Client: An arginine sits on a helix of my target, between a pair of asparagines and a hydrophobic patch. What does a nanobody need to cover that site? The protein is an anti-sigma factor antagonist from an Acidobacteriota bacterium, possibly just one domain of it.

Target: MEVIKEKRTDLTFLYLKGRLDAENAKSLEENLLKLIDEGARQMIVDCSKIDFINNAGLRVLLSVAKRLTKLDGRLALHSPSPIAKQIFDSSGFGMVARIYDTREEAAANVAHSGLLSSADNLQKILKNDN

Starting nanobody: QVQLVESGGGLVQAGGSLRLSCAASRSVSSLYLMGWYRQAPGKQRELVADITGAGSTEYADSVKGRFTIARDNAKNTAYLQMNSLKPEDTAVYYCNAMIFEGGLEELWGQGTQVTVSS

Here is the predicted structure of the unmutated complex.
């Protein structure tokens, strides 16, 4: 399992390659939690080279998503390999992390979430200013 | 607030069988993982088996071929069938679940003692 990190502005880009299984789950979790401890909040994960994911791998991703949500951050995934897509779809993982087709879509949606949230709130206020 | 309700532990002779049950107290929006961990006296808690919402199973090497985990979705229940029990299987068994119910939650059961006599 390889983790490659790139930080641009307030976004943290990650690249996972190979297997997410019991042999690497603890190391992967420690690496991701360390990034969060160092201030990562908007984490975008490239899933295109994931060859295999089992329950241990799923648990790590769920734990990271839970931690980020509690810190008002976000986990986003993009470009899932066929096996990763099957697991994310069957588990309903999209309820805790948005899954995008491309890196560009993920980056754009994560960067705009704050702006869209503010615009949505303003629209609700204007609609309800009876 | 979802709770996990465990049952099925007890005392059994080596070579025997037990079946553990773990039920969520009500339906949840999503059930990502459900399974068992165990902790023997003086040892760290370890994963025994778990199962995803889609039915994918995983087992610790020490129990493969002897233990089987299964789900009954209609009852929101997971079962751990433990066959060919050995004294080293003696531990408190804790049910664990990762669920979504208004947010992502990790739940633990109260623990069920399993004792295997030689």
């Amino acid at each position: 399992m390889e983790v490659i990190k790139e930080k641009r502005t307030d976004l943290t880009f990650l690249y996972l390659k190979g297997r997410l299984d019991a042999e690497n789950a603890k190391s992967l979790e420690e690496n991701l939690l360390k990034l969060i401890d160092e201030g990562a909040r908007q984490m975008i994960v490239d899933c295109s080279k994931i060859d295999f994911i089992n329950n241990a791998g799923l648990r790590v991703l769920l734990s990271v998503a839970k931690r980020l949500t509690k810190l008002d951050g976000r986990l986003a995934l993009h470009s899932p390999s066929p096996i990763a897509k099957q697991i994310f779809d069957s588990s309903g993982f999209g309820m805790v992390a948005r899954i995008y087709d491309t890196r560009e879509e993920a980056a754009a949606n994560v960067a705009h979430s704050g702006l869209l949230s503010s615009a949505d709130n303003l629209q609700k206020i204007l609609k309800n200013d009876n | 607030q979802v709770q996990l309700v465990e049952s099925g532990g007890g005392l059994v002779q080596a070579g025997g069988s037990l079946r553990l049950s773990c039920a969520a107290s009500r339906s949840v929006s999503s059930l990502y993982l459900m399974g068992w961990y165990r902790q023997a006296p003086g040892k760290q808690r370890e994963l025994v088996a778990d199962i995803t919402g889609a039915g994918s199973t995983e087992y610790a090497d020490s129990v493969k071929g002897r233990f089987t985990i299964a789900r009954d979705n209609a009852k929101n229940t997971a079962y751990l069938q433990m066959n060919s029990l050995k004294p080293e299987d003696t531990a408190v068994y804790y049910c664990n679940a990762m669920i979504f119910e208004g947010g992502l939650e990790e739940l633990w059961g109260q623990g069920t003692q399993v004792t295997v006599s030689s």

Consultant: That arginine is R59, flanked by target N54 and N55 on one side and L62, M95 and V96 on the other. Numbering is sequential along each chain, with no antibody scheme. The structures and binding effects are all computed, not measured, and may be mistaken.

Client: With that nanobody as the baseline, what does S56P in CDR2 do?

Consultant: It is predicted to impair binding severely. The backbone of binder S56 hydrogen-bonds to target N55, and the mutant has no reliable placement. Proline restricts the backbone and lacks an amide hydrogen, either of which could spoil that bond.

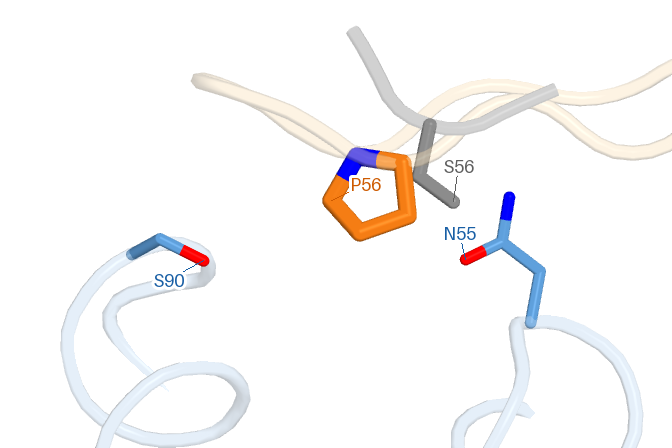
S56P near target N55 and S90, with the old side chain gray, the new one orange and target residues blue. Here and below, any dashes link polar atoms that lie close in one sampled model; only those that persist from model to model count as bonds in the text.

Client: And E106D, in CDR3?

Consultant: This change is predicted to impair binding. Binder E106 forms a salt bridge with target R59, whereas aspartate only grazes R59 and K66. The charge is the same, so shorter reach is the likely cause.

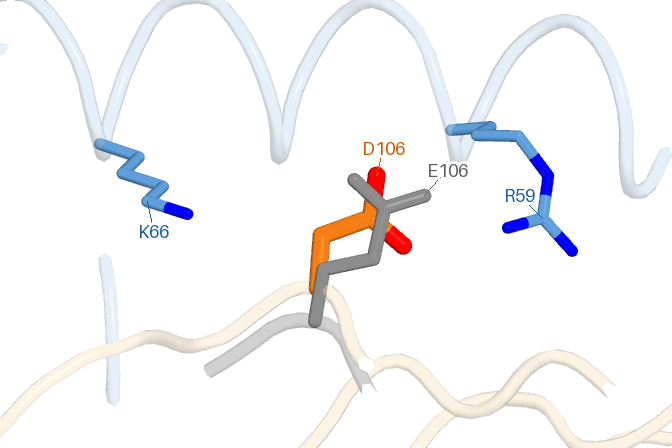
E106D beside target R59 and K66.

Client: What about Y32F in CDR1?

Consultant: It is predicted to improve binding greatly and becomes the baseline. Phenylalanine gives up tyrosine's hydrogen bond to the target G92 backbone but still lies against L62, S91 and V96, while binder S30 gains contact with target M95. This largely nonpolar patch may suit a ring with no hydroxyl to bury.

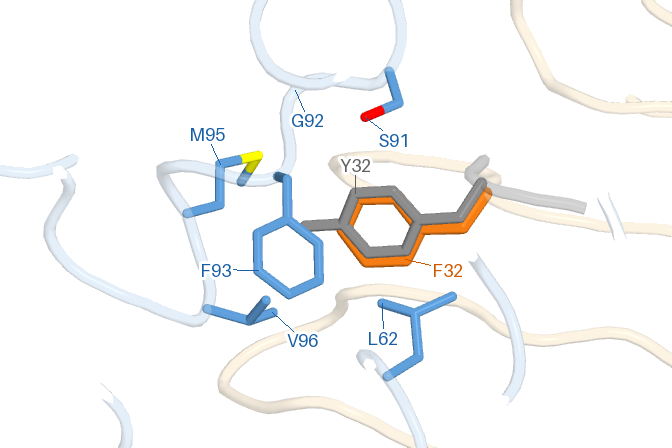
Y32F among target L62, S91, G92, M95 and V96.

Client: How does L104Y in CDR3 fare?

Consultant: The prediction is sharply impaired binding. Binder L104 rests against target L62, K66 and V96, and with tyrosine no convincing complex emerges. The longer, rigid side chain may not fit leucine's space.

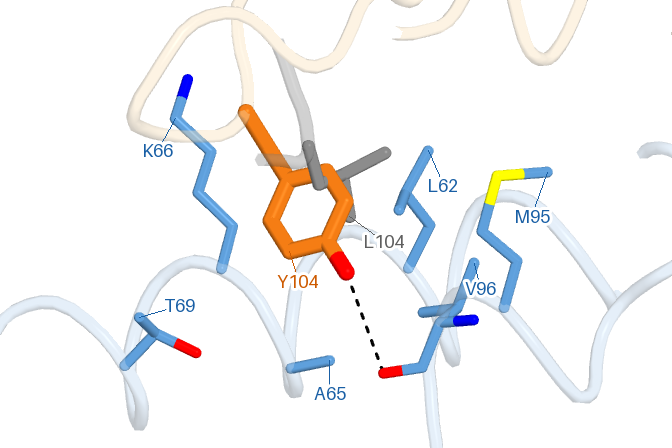
L104Y with target L62, A65, K66 and V96.

Client: What happens with F32D?

Consultant: Aspartate is predicted to impair binding badly. The ring that covers target L62, S91 and V96 is gone, and the nanobody's position becomes uncertain. Burying a charge against those nonpolar side chains is probably costly.

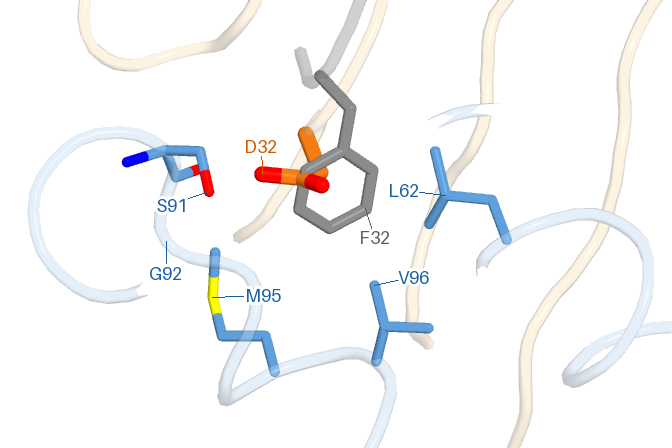
F32D facing target L62, S91 and V96.

Client: And D50S in CDR2?

Consultant: Binding is predicted to be impaired. Serine keeps a hydrogen bond to target N55 but loses aspartate's packing there and its salt bridge to R59. Binder S56 also loses a hydrogen bond to N55, although F32 picks up target M95. The missing charge plausibly accounts for part of the loss.

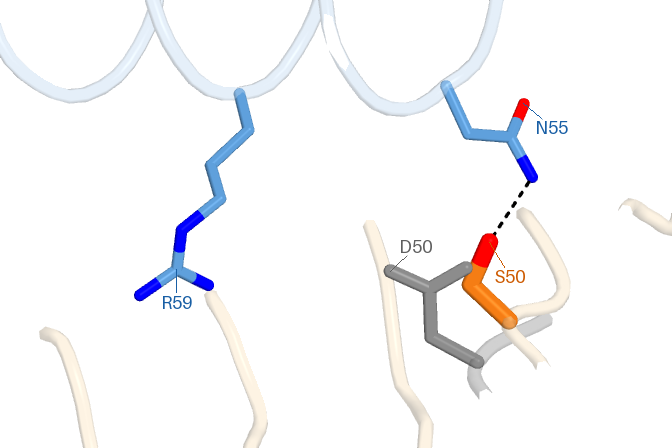
D50S beside target N55 and R59.

Client: What does S29L in CDR1 do?

Consultant: Predicted binding is essentially unchanged, so the baseline keeps serine. Leucine settles against target M95, which serine only brushes, but the added contact brings no evident benefit.

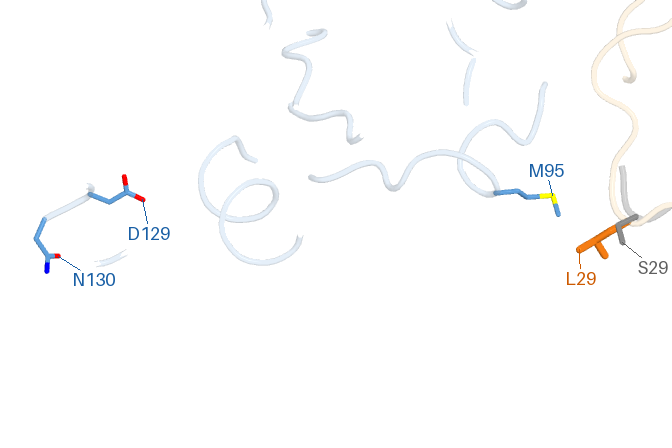
S29L near target M95, D129 and N130.

Client: How about M98W in CDR3?

Consultant: Tryptophan is predicted to improve binding and is carried forward. Methionine contacts target L62, while the larger ring spans L62, S63 and K66. Wider coverage of the helix seems to outweigh a lost hydrogen bond between binder N96 and target R59.

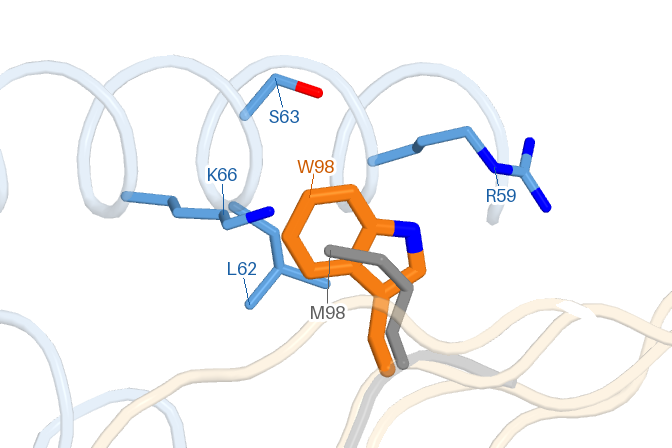
M98W with target R59, L62, S63 and K66.

Client: And E58R in CDR2?

Consultant: That is predicted to impair binding heavily. Binder E58 hydrogen-bonds to target N54 and lies against N54 and N55, but the mutant cannot be placed with confidence. Arginine's length, or its positive charge near target R59, may be responsible.

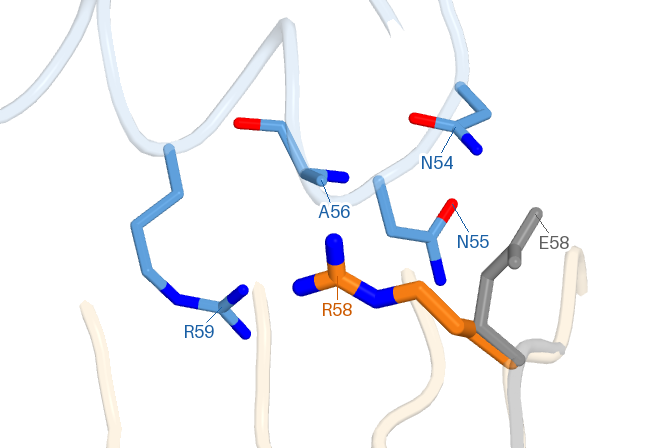
E58R laid onto the earlier design's pose, with target N54, N55, A56 and R59.

Client: What of L33T in CDR1?

Consultant: Strongly impaired binding is predicted. Binder L33 nestles among target N55, L58 and R59, and threonine leaves no dependable arrangement. Being shorter and more polar, it probably cannot fill that space.

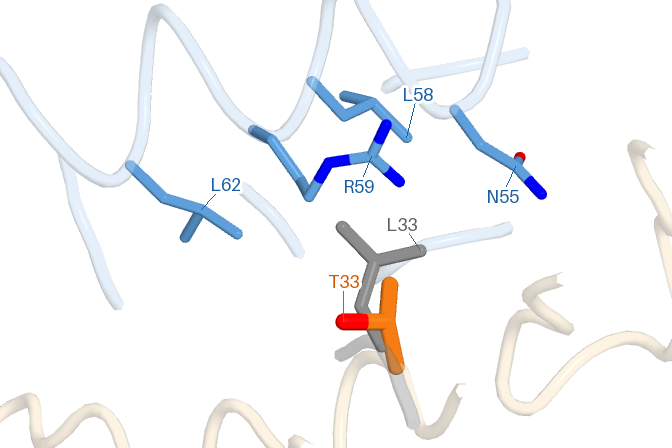
L33T among target N55, L58, R59 and L62.

Client: How does D50G fare?

Consultant: It is predicted to impair binding drastically. Glycine has no side chain to hydrogen-bond with target N55 or pair with R59, and no credible complex results. Serine's milder effect suggests that keeping the N55 bond helps, though glycine may also loosen the backbone.

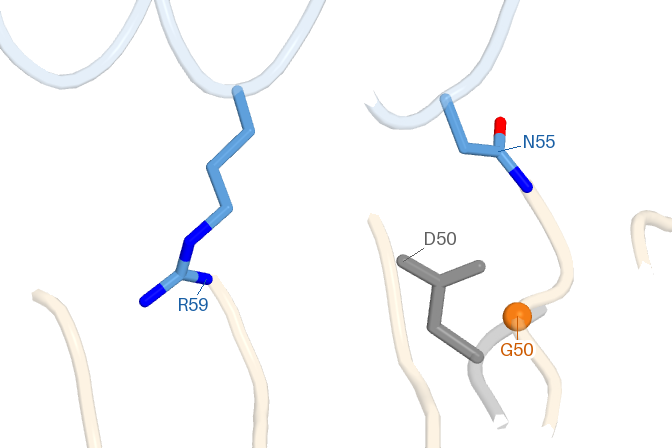
D50G near target N55 and R59.

Client: And D50P?

Consultant: Proline too is predicted to impair binding severely. It removes the same link to target N55 and R59, leaving the docking unresolved, and may also distort the binder's strand.

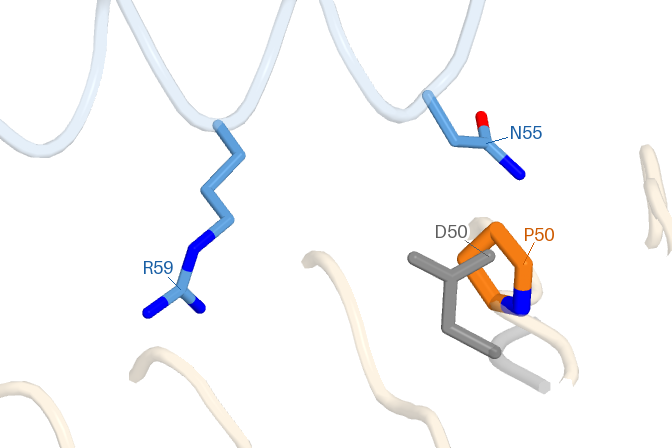
D50P with target N55 and R59.

Client: What about F32P?

Consultant: The change is predicted to impair binding. In this baseline, binder F32 presses against target L62 and V96. Proline only skims those, along with L58 and S91, although binder L33 gains contact with L62. Its nonpolar ring may explain why it costs less than aspartate, but it seems too small for the patch.

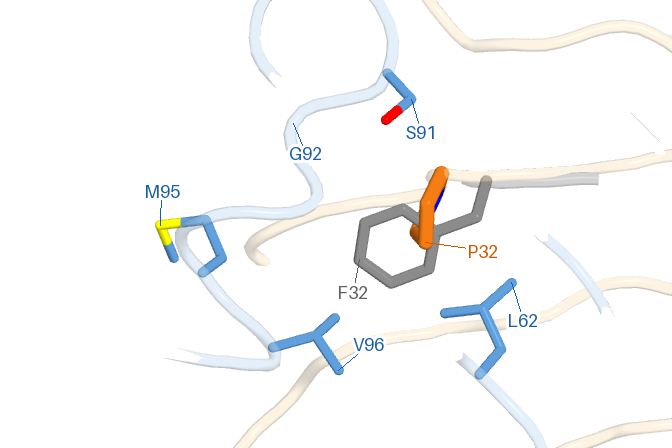
F32P facing target L62, S91 and V96.

Client: What does S30F in CDR1 do?

Consultant: Binding is predicted to improve, making this mutant the baseline. Serine contacts only target M95, while phenylalanine covers S91 and G92 too, probably extending the buried surface beside binder F32. The gain comes despite binder E58 losing its hydrogen bond to target N54.

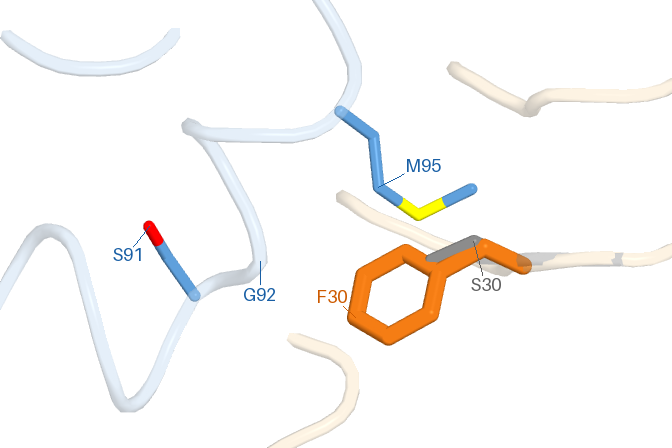
S30F beside target S91, G92 and M95.

Client: And F100G in CDR3?

Consultant: Glycine is predicted to impair binding. Binder F100 lies on target M95 and V96, whereas glycine makes no lasting contact. Elsewhere, binder E58 gains hydrogen bonds to target N54 and the N55 backbone, and S56 loses one to N55. Uncovering the hydrophobic patch is the likeliest cost.

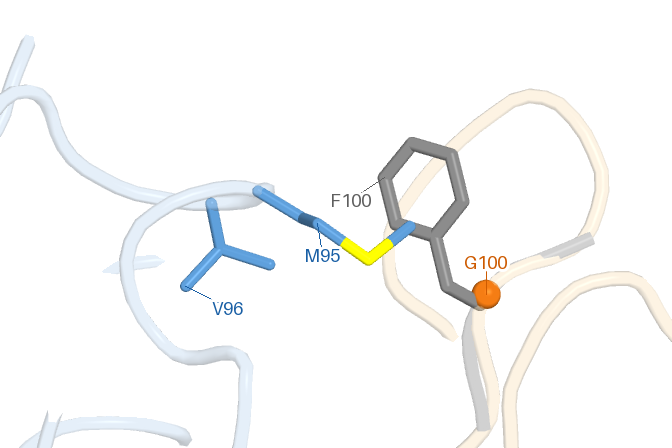
F100G near target M95 and V96.

Client: How about S56Y?

Consultant: Predicted binding stays about level, and serine is retained. Tyrosine keeps the backbone hydrogen bond to target N55 while losing the side-chain one. Together with the proline mutant, this suggests that the backbone matters most here.

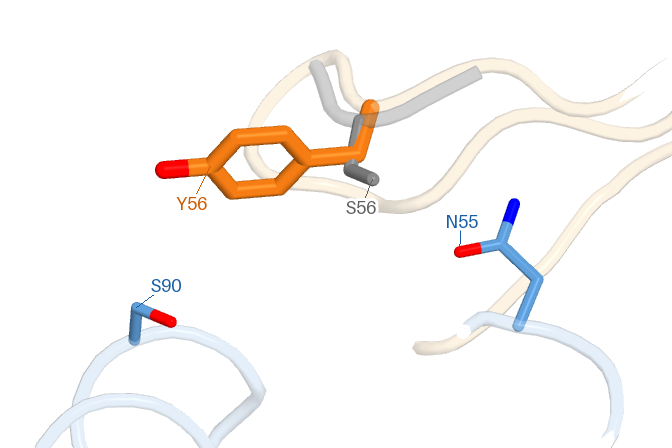
S56Y with target N55 and S90.

Client: What happens with E106I?

Consultant: It is predicted to impair binding. In this baseline, binder E106 no longer bridges to target R59 and only brushes K66. Isoleucine sits against K66, and the binder L104 backbone gains a hydrogen bond to it, but binder W98 loses contact with K66 and L104 with target A65. Those losses, or removing an acid near two basic residues, may matter, but the contacts do not settle it.

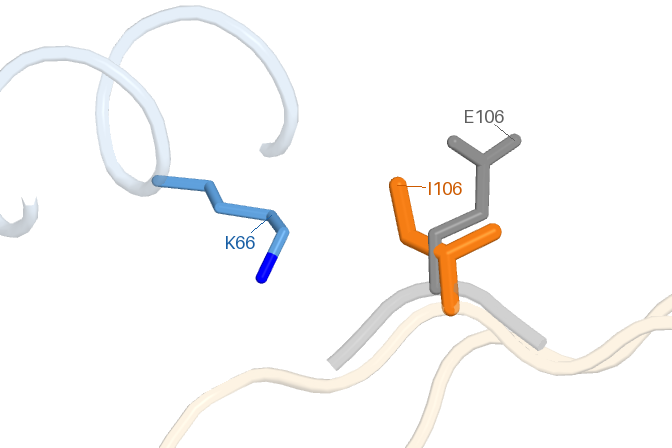
E106I beside target K66.

Client: Which design comes out best overall?

Consultant: The one carrying Y32F, M98W and S30F. It is predicted to bind far better than the start, with a confidently modelled interface.

Its sequence: QVQLVESGGGLVQAGGSLRLSCAASRSVSFLFLMGWYRQAPGKQRELVADITGAGSTEYADSVKGRFTIARDNAKNTAYLQMNSLKPEDTAVYYCNAWIFEGGLEELWGQGTQVTVSS

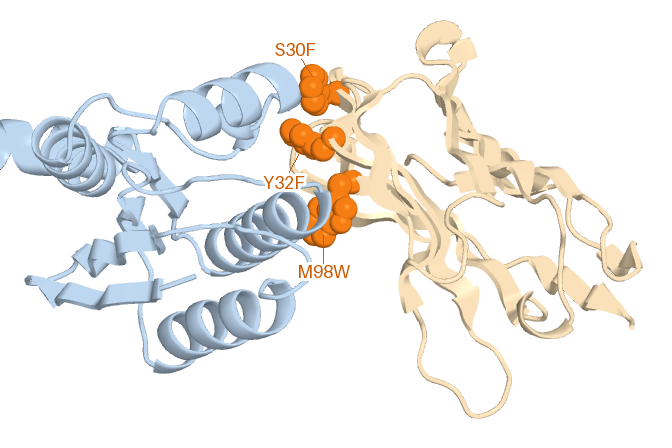
The final complex, with the target pale blue, the binder pale orange and side chains that differ from the start as orange spheres.

Client: So what does this target want from a binder?

Consultant: The predictions favor broad nonpolar coverage on one side. Binder F30, F32 and F100 share the patch around target G92, M95 and V96, W98 lies along the helix at L62, S63 and K66, and leucine suits binder positions 33 and 104.

On the polar side, they favor binder D50 linking target N55 and R59, a backbone at position 56 that can hydrogen-bond to N55, and glutamate at 58 and 106. Binder Y37 also hydrogen-bonds to R59, though no mutant tests it.

They argue against proline at binder positions 32, 50 or 56, aspartate at 32, arginine at 58, tyrosine at 104, and shrinking the side chains at 33, 50, 100 or 106.